# Designing an antibody against CyaY

A lone tryptophan stands out among the strand residues that form this site on CyaY, an iron-sulfur cluster assembly protein from Gammaproteobacteria. The binder is an antibody Fv with a heavy chain (HC) and a light chain (LC). All structures and outcomes here are computed, and none is measured.

Target sequence: MEAQEFHAKADELFLAIEQWLETESDDIDFESQEGLLTIILPNTQRLIFSRQTSLGEIWLASPQGAYHFQYQNGAWRTRQDQLLLETLVAIVEAQANIRLDLTHFGK

Starting design: VH: QVQLQQWGAGLLKPSETLSLTCGVYGESLDDYFWSWVRQPPGKRLEWIGEIIPNELTEYHPSLKSRVTISLDMSKNQFSLNLTSVTAADTAVYFCARIDWDDNRGLDPWGQGTLVTVSS VL: DIQMTQSPSFVSASVGDRVTITCRASQGIGKNLAWYQQKPGKAPKLVIYAASSLQSGVPSRFSGSGSGTEFTLTISSLQPEDFATYYCQHNGLAASFGQGTKLEIK

Structure prediction before any mutation:
């Protein structure tokens, strides 16, 4: 994937995540910096998405672990085929007991 | 085989800046995250901070105003600066690699550097 | 911030004994928990990662268990070389360490 296409896909993802989480809960905060999206949960835990442009990857760091996602077959996924959005749902529920509805993502 | 080797001045006066460097051998800095940890004499290990992709940093809240961790990609080294030191900063300082792919923790560690701040 | 609390702070035991050390996190951390062994004057050494995975080169008498907020390190048959201080750590973003457990062999 070329760098321009990677950034376009990453921009789309980060914006969609922010919009989705904002509609799903009033208790989740965000900080955006160049190449990063930080999600701040009510328990003050932080989740950090970062762009690894040289690898064409999006990395997620969390208290429960770190994940490396590549865009393949229309979705962001790890080498173990874990989907980014399902991973985020699981982390947010485990850390903050907030249930996120994937059918609302991107709407 | 990855090895971390650290160096820097071990004796400081109050108000000086602690400066340590960790050289990384056998791997590129790009492939992992990097951390500094300290241990005051007879006390527990204390996480200082870490540097994550794109040179973003996380620091222990109590040290955030005085600490800087940085990368030097050309030398394959990372460093710790802690300003305005006091006797409370006397400790053995370690650098370490963070491998998040397996949630492996800190492995390997540098050999440690005793830093003494005179009273 | 996630606080890690170890117990006990000190263990005195004989060769051959079974020793269990516990670690509690103030908030859930899944399985993102590591155990380290530290001998005097040395850097810590990784023993267990991801709560229960044995690091390469570590004897099989060491085992770890737990998830969420409660974790244990077990040494099934204590050996003289196991004399050390043991630390748990919530590892990854904003890591934190327990206060340590000093294991002495009688």
């Amino acid at each position: 994937m070329e760098a321009q296409e990677f950034h376009a896909k990453a921009d789309e993802l980060f914006l969609a995540i922010e919009q989705w989480l904002e509609t799903e809960s009033d208790d989740i905060d965000f900080e955006s910096q160049e190449g990063l999206l930080t999600i701040i949960l009510p328990n003050t835990q932080r989740l950090i998405f970062s762009r690894q442009t040289s690898l064409g990857e999006i990395w997620l760091a969390s208290p429960q672990g770190a994940y490396h996602f590549q865009y393949q077959n229309g979705a962001w996924r790890t080498r173990q085929d874990q989907l980014l959005l399902e991973t985020l749902v699981a982390i947010v529920e485990a850390q903050a007991n907030i249930r996120l509805d994937l059918t609302h993502f991107g709407k | 085989q990855v090895q971390l080797q650290q160096w820097g001045a071990g004796l400081l006066k109050p108000s000086e800046t602690l400066s340590l460097t960790c050289g990384v051998y056998g791997e590129s800095l790009d492939d992992y995250f990097w951390s500094w940890v300290r241990q005051p004499p007879g006390k527990r290990l204390e996480w200082i901070g870490e540097i994550i992709p794109n040179e973003l940093t996380e620091y222990h809240p109590s040290l955030k105003s005085r600490v800087t961790i940085s990368l030097d990609m050309s030398k394959n080294q990372f460093s710790l600066n802690l300003t305005s030191v006091t006797a409370a900063d006397t400790a053995v300082y370690f650098c370490a690699r963070i491998d998040w792919d397996d949630n492996r923790g800190l492995d390997p560690w540098g050999q440690g550097t005793l830093v003494t701040v005179s009273s | 911030d996630i606080q890690m609390t170890q117990s006990p702070s000190f263990v005195s035991a004989s060769v051959g004994d079974r020793v269990t050390i516990t670690c509690r996190a103030s908030q859930g951390i899944g399985k993102n928990l590591a155990w380290y062994q530290q001998k005097p004057g040395k850097a810590p050494k990784l023993v267990i990662y991801a709560a229960s995975s044995l690091q390469s080169g570590v004897p099989s008498r060491f085992s770890g268990s737990g998830s969420g907020t409660e974790f244990t390190l077990t040494i099934s048959s204590l050996q003289p070389e196991d004399f050390a201080t043991y630390y748990c750590q919530h590892n990854g973003l904003a890591a934190s360490f327990g206060q340590g457990t000093k294991l002495e062999i009688k």

Numbering runs sequentially along each chain. Binder residues carry HC or LC, and unmarked residues belong to CyaY. The tryptophan, Trp59, shares the strands with Leu36, Arg46, Ile48 and His68, while Ser62 to Gly65 form a loop and Gln95 lies in a helix. Each trial is compared with the parent, the best design so far.

## Trial 1

What happens with HC L56N + LC N91D? HC Leu56, in CDR-H2, rests against Leu36, and LC Asn91, in CDR-L3, grazes Pro63.

The variant ranks worse, and the starting design remains the parent. No reliable pose emerges. Asparagine may cover the greasy Leu36 poorly, but the added light-chain charge could also be responsible.

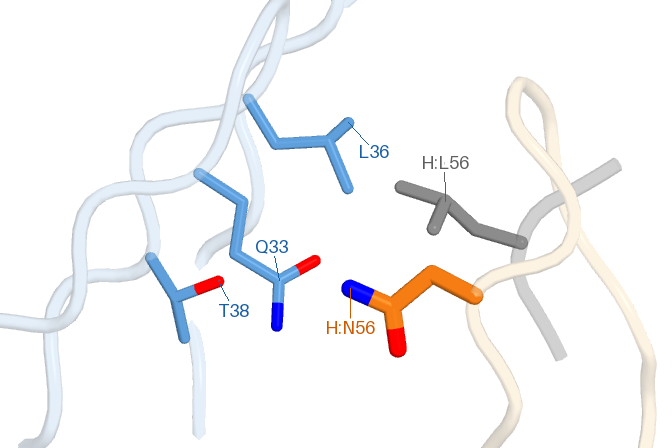
HC L56N is shown near Gln33, Leu36 and Thr38, with the old side chain gray, the new one orange and the target blue. These views use one predicted model apiece and draw its polar contacts as dashes; the description keeps to bonds found in a majority of the models.

## Trial 2

How does HC L56E + HC W100Y fare? HC Leu56 contacts Leu36, while HC Trp100, in CDR-H3, lies over Ala61 and Ala66.

By the model, this design is less likely to bind, and it is dropped. Its placement is uncertain. A charge beside Leu36 and a smaller ring over the alanines could each cost nonpolar contact.

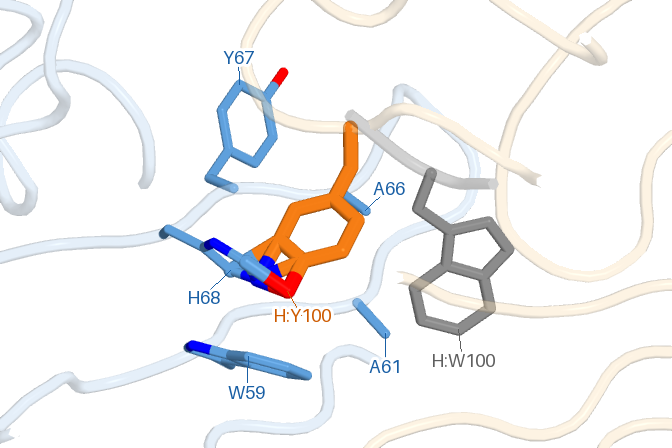
HC W100Y is shown with Trp59, Ala61, Ala66, Tyr67 and His68.

## Trial 3

What follows from HC D101Y + LC Q27N? HC Asp101 touches His68 and hydrogen-bonds to it. LC Gln27, in CDR-L1, hydrogen-bonds to Asn43.

The pair ranks better and becomes the parent. HC Tyr101 leans on His68 without the hydrogen bond, and LC Asn27 only brushes Asn43 and Gln95. An aromatic ring may suit this surface better than a carboxylate, though neither replacement is tested alone.

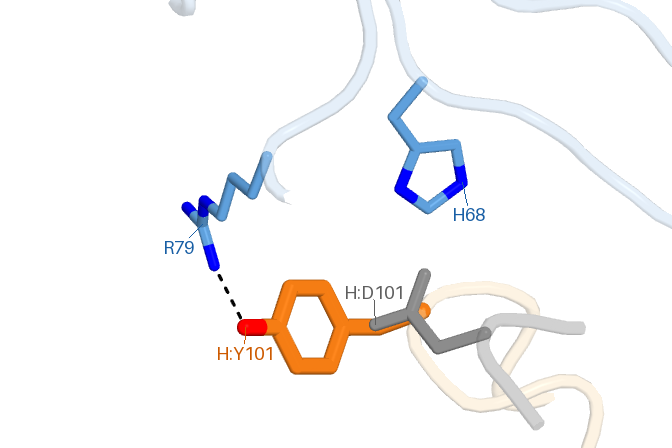
HC D101Y appears beside His68 and Arg79.

## Trial 4

What is the effect of LC G30S + LC G92F? These glycines make only glancing contact, LC Gly30 with Gln64 and LC Gly92 with Ser62.

The design ranks far worse and is discarded. The model cannot place it with confidence. A phenyl ring may crowd the target loop, or a glycine may be needed for the antibody's own backbone shape.

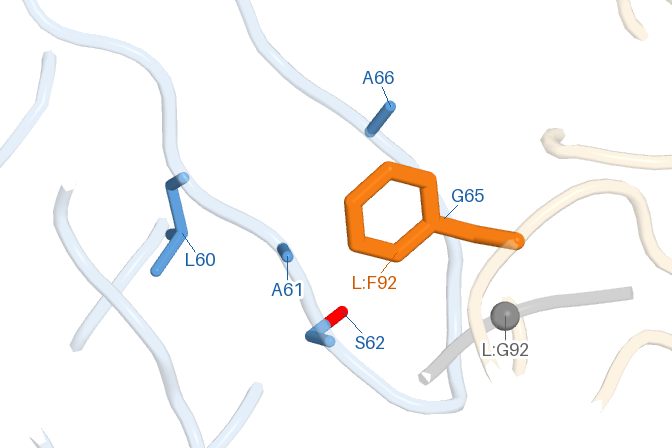
LC G92F is drawn with Leu60, Ala61, Ser62, Gly65 and Ala66.

## Trial 5

Where does HC L56I + HC N103L lead? HC Leu56 meets Leu36, and HC Asn103 hydrogen-bonds to the backbone of Ala66.

Binding is less likely, by the model, so the parent stays. There is no dependable pose to inspect. A leucine side chain cannot supply the bond to Ala66, and isoleucine's different branching may also matter.

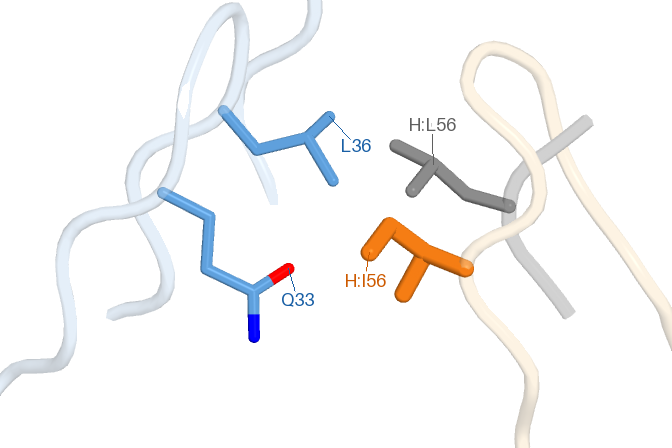
HC L56I is shown next to Gln33 and Leu36.

## Trial 6

What comes of HC Y101L + LC I29Y? HC Tyr101 sits against His68, while LC Ile29 lightly touches Pro63, Gln64 and Gln95.

This variant ranks far worse and is set aside, with its pose unresolved. Tyrosine may be too bulky between the target's loop and helix, and losing the heavy-chain ring could contribute.

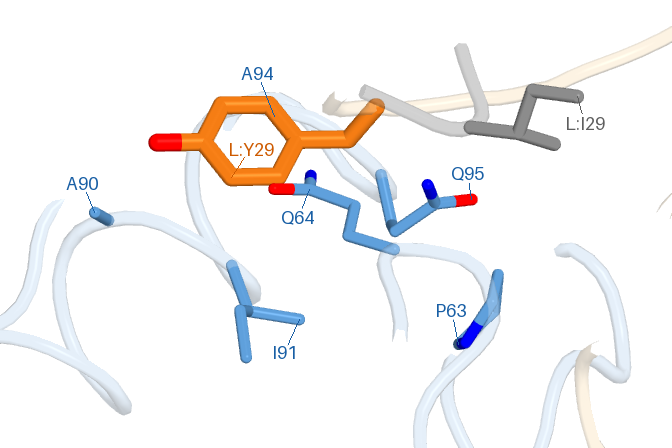
LC I29Y, laid onto the parent's pose, is shown with Pro63, Gln64, Ala90, Ile91, Ala94 and Gln95.

## Trial 7

What does HC F33D do on its own? HC Phe33, in CDR-H1, lies against Trp59.

By the model, the design is far less likely to bind, and phenylalanine is kept. No trustworthy pose results, but this single replacement isolates the position. A small, charged side chain is probably a poor partner for the broad indole ring.

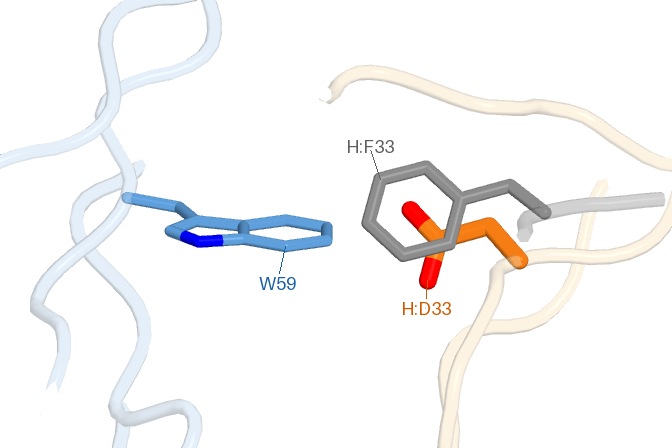
HC F33D is shown with Trp59.

## Trial 8

How does HC N54Y + LC G30E compare? HC Asn54, in CDR-H2, hydrogen-bonds to the Arg51 backbone, and LC Gly30 skims Gln64.

It ranks better, and both replacements carry forward. HC Tyr54 keeps the bond to Arg51 and adds contact with Gly35 and Leu36. LC Glu30 hydrogen-bonds to Gln64 and Tyr67 and rests against the latter. Nearby, LC Asn32 shifts its bond from the Pro63 backbone to that of Gln64. Both longer side chains reach new partners, so either could explain the gain.

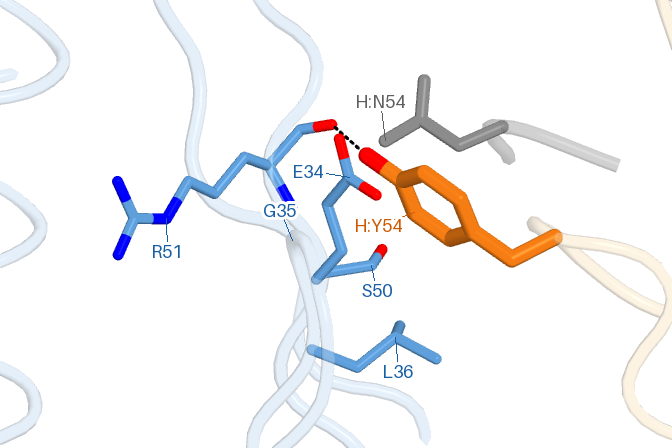
HC N54Y is drawn among Glu34, Gly35, Leu36, Ser50 and Arg51.

## Trial 9

What happens with HC Y54Q + HC E58R? HC Tyr54 covers Gly35 and Leu36 and bonds to Arg51. HC Glu58 forms a salt bridge with Arg46.

The pair ranks far worse, leaving the parent unchanged. The model settles on no clear arrangement. Arginine facing Arg46 would turn attraction into repulsion, while glutamine gives up the ring's broad contact.

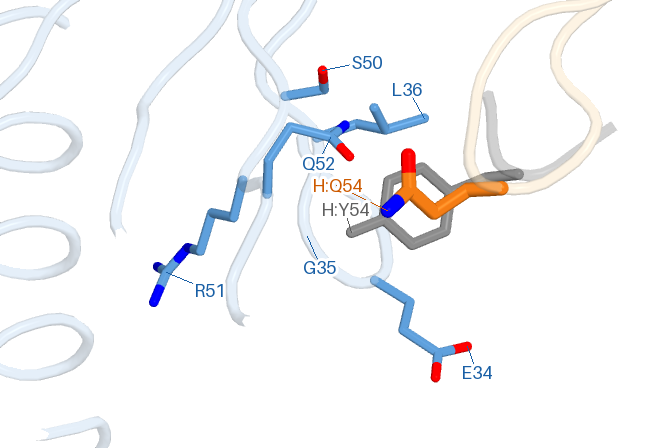
HC Y54Q is shown with Glu34, Gly35, Leu36, Ser50, Arg51 and Gln52.

## Trial 10

What does HC L56H change? In this parent, HC Leu56 touches both Leu36 and Ile48.

The model finds this design more likely to bind, and it becomes the parent. HC His56 keeps both contacts, and HC Ile52 and HC Glu58 now meet Ile48 too. HC Tyr101 loses contact with His68, and LC Glu30 no longer rests against Tyr67. The gain belongs to histidine, whose flat ring may let CDR-H2 settle more closely onto the strands.

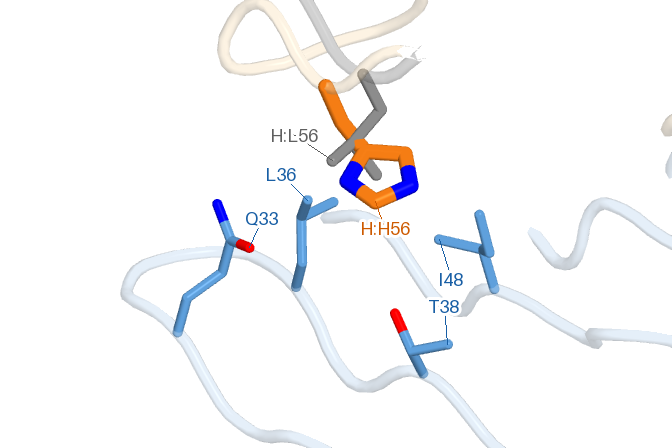
HC L56H appears with Gln33, Leu36, Thr38 and Ile48.

## Trial 11

What is the result of LC I29L + LC L93V? LC Ile29 grazes Pro63 and Gln64. LC Leu93, in CDR-L3, contacts Arg46, Ile48, Ala61 and Ser62, with a backbone-to-backbone hydrogen bond to Ser62.

This pair ranks better and is adopted. LC Leu29 sits against Pro63, while LC Val93 keeps Arg46, Ile48 and Ala61 but lets go of Ser62. Elsewhere, HC Trp100 reaches Trp59 and LC Asn27 bonds to Gln95. Reshaping these nonpolar side chains may improve the overall fit, though their effects cannot be separated.

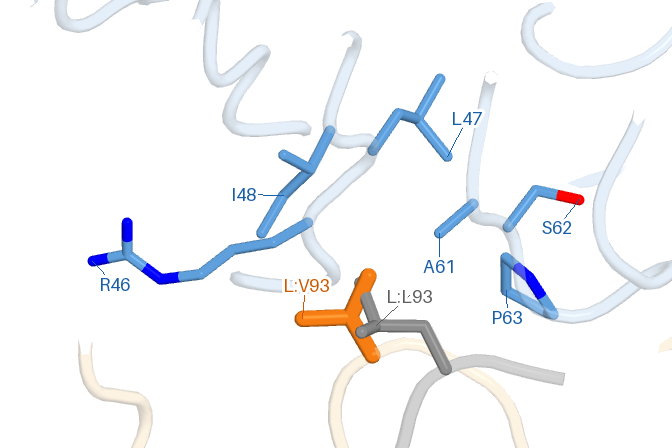
LC L93V is shown with Arg46, Leu47, Ile48, Ala61, Ser62 and Pro63.

## Trial 12

How does HC Y54L + LC G92S turn out? HC Tyr54 engages Gly35, Leu36 and the Arg51 backbone, while LC Gly92 brushes Ser62 and Pro63.

The variant ranks worse and is not kept. HC Leu54 retains only Gly35, and LC Ser92 makes the same faint contacts as glycine. Losing Leu36 and the Arg51 bond is the likelier cause.

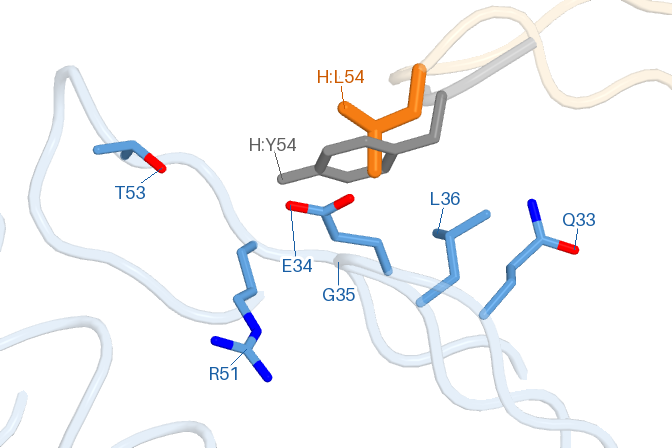
HC Y54L is drawn with Gln33, Glu34, Gly35, Leu36, Arg51 and Thr53.

## Trial 13

What follows from LC G28N + LC N32R? The LC Gly28 backbone hydrogen-bonds to Gln95. LC Asn32 bonds to the Pro63 backbone and lies against Gln64 and Gly65.

Binding becomes far less likely, by the model, and the parent stands. The pose is uncertain. Arginine may be too long for this close approach, and replacing the glycine could distort CDR-L1.

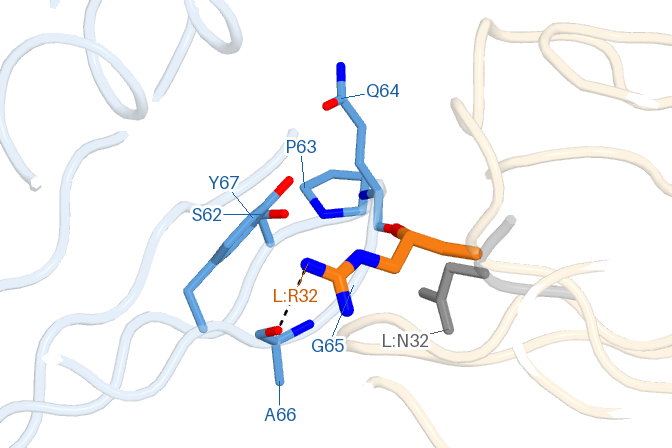
LC N32R is shown beside the stretch from Ser62 to Tyr67.

## Trial 14

Where does HC H56M + LC H90Y lead? HC His56 now hydrogen-bonds to Gln33 as well as touching Leu36. LC His90, in CDR-L3, has no lasting target contact.

The design ranks far worse, so both histidines stay. No convincing pose is found. Methionine would give up the Gln33 bond, and tyrosine might disturb the antibody's own loop packing.

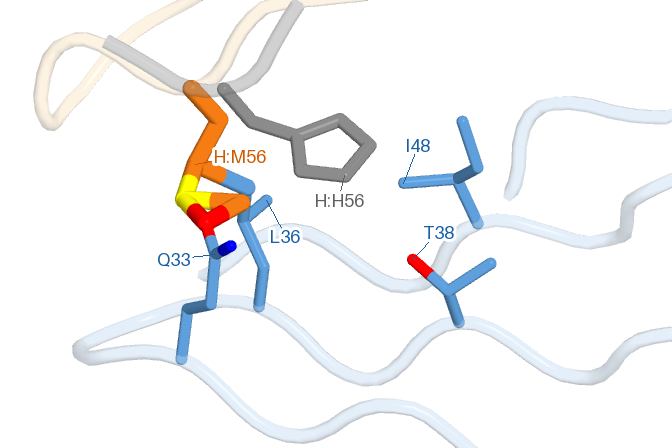
HC H56M is shown with Gln33, Leu36, Thr38 and Ile48.

## Trial 15

What comes of HC Y101F + LC E30L? HC Tyr101 now rests against Trp59. LC Glu30 touches Gln64 and hydrogen-bonds to it and to Tyr67.

By the model, this pair is far less likely to bind, and it is dropped. Its placement cannot be trusted. Leucine cannot make the glutamate's bonds, which seems the larger loss, though the missing tyrosine hydroxyl may count too.

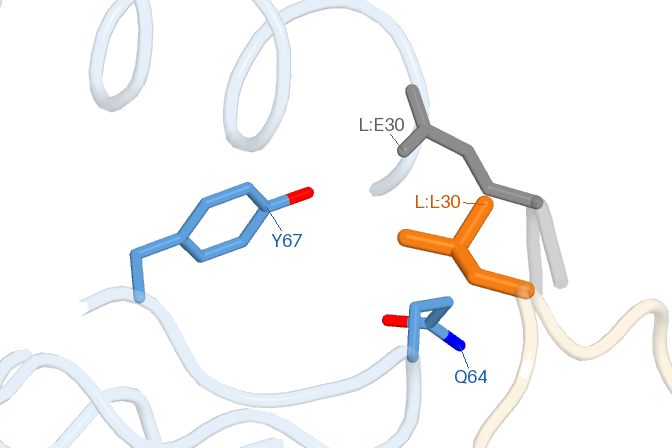
LC E30L appears with Gln64 and Tyr67.

## Trial 16

What does HC Y54G do alone? It removes the side chain of HC Tyr54, which contacts Gly35 and Leu36 and bonds to the Arg51 backbone.

The variant ranks far worse, and tyrosine stays. HC Gly54 holds no steady contact. HC Glu58 also leaves Ile48, and the bonds from the HC Trp100 backbone to His68 and from LC Asn27 to Gln95 disappear. The tyrosine appears to steady the interface well beyond its own patch.

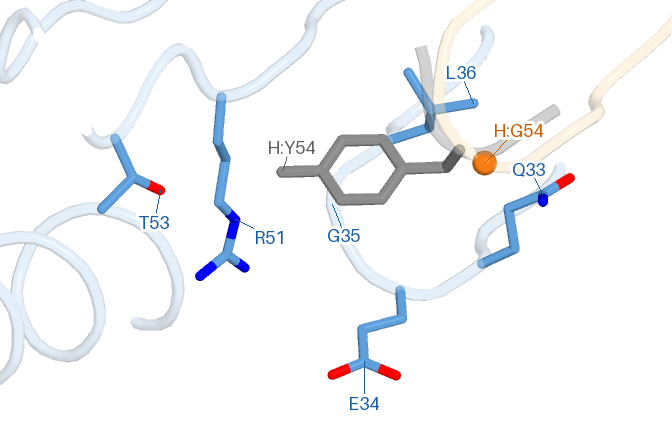
HC Y54G is drawn with Gln33, Glu34, Gly35, Leu36, Arg51 and Thr53.

## Trial 17

How does HC Y54F + LC V93A fare? HC Tyr54 meets Gly35, Leu36 and Arg51, while LC Val93 sits against Arg46, Ile48 and Ala61.

It ranks far worse, and the parent is retained. No reliable pose is available. Phenylalanine lacks the hydroxyl that probably bonds to Arg51, and alanine may leave a gap over Ile48. Either could account for the drop.

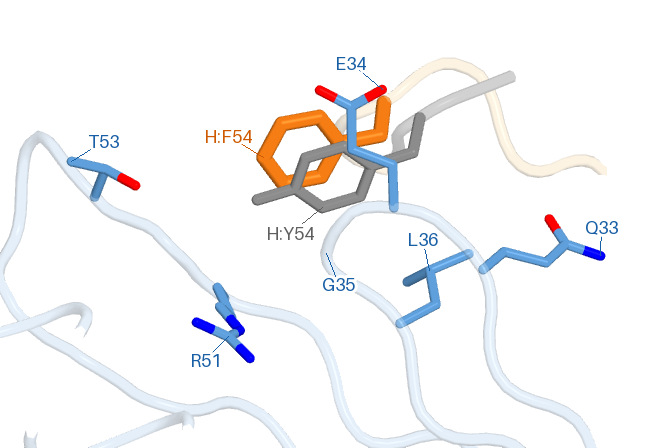
HC Y54F is shown with Gln33, Glu34, Gly35, Leu36, Arg51 and Thr53.

## The resulting design

The best design comes from trial 11 and carries HC N54Y + HC L56H + HC D101Y + LC Q27N + LC I29L + LC G30E + LC L93V. It ranks far better than the start, and its interface is predicted with confidence.

Final sequence: VH: QVQLQQWGAGLLKPSETLSLTCGVYGESLDDYFWSWVRQPPGKRLEWIGEIIPYEHTEYHPSLKSRVTISLDMSKNQFSLNLTSVTAADTAVYFCARIDWYDNRGLDPWGQGTLVTVSS VL: DIQMTQSPSFVSASVGDRVTITCRASNGLEKNLAWYQQKPGKAPKLVIYAASSLQSGVPSRFSGSGSGTEFTLTISSLQPEDFATYYCQHNGVAASFGQGTKLEIK

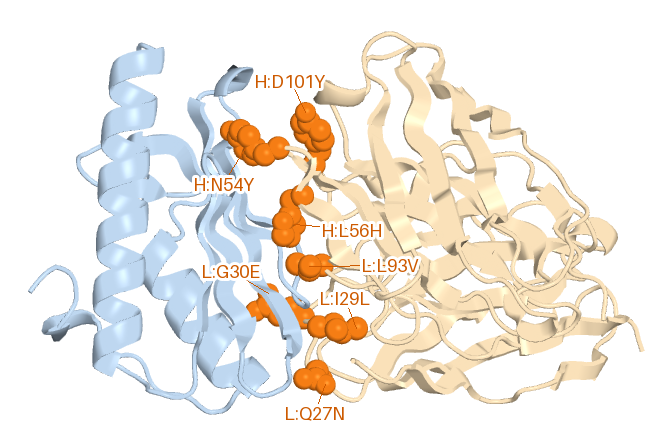
The whole complex shows CyaY in pale blue, the antibody in pale orange and the side chains that differ from the start as orange spheres.

## What CyaY wants from a binder

The predictions favor aromatic rings around Trp59, supplied by HC Phe33, HC Trp100 and HC Tyr101. Near Leu36 they favor rings that can also hydrogen-bond: HC Tyr54 to the Arg51 backbone and HC His56 to Gln33. Single replacements support HC Phe33, HC Tyr54 and HC His56, while the other preferences rest on paired changes and modelled contacts.

Arg46 suits an acidic partner at HC 58, with a compact nonpolar side chain at LC 93 covering Ile48 and Ala61. The like charge of nearby HC Lys64 remains untested. Along Pro63 to Tyr67, the model favors leucine at LC 29, glutamate at LC 30 and backbone-bonding asparagines at LC 32 and HC 103. LC Asn27 and the LC Gly28 backbone hold Gln95.

The predictions argue against a carboxylate at HC 33, a positive charge at HC 58, bulky additions at LC 29, LC 32 or LC 92, and replacing HC Tyr54, LC Glu30 or HC Asn103 with side chains that cannot keep their hydrogen bonds.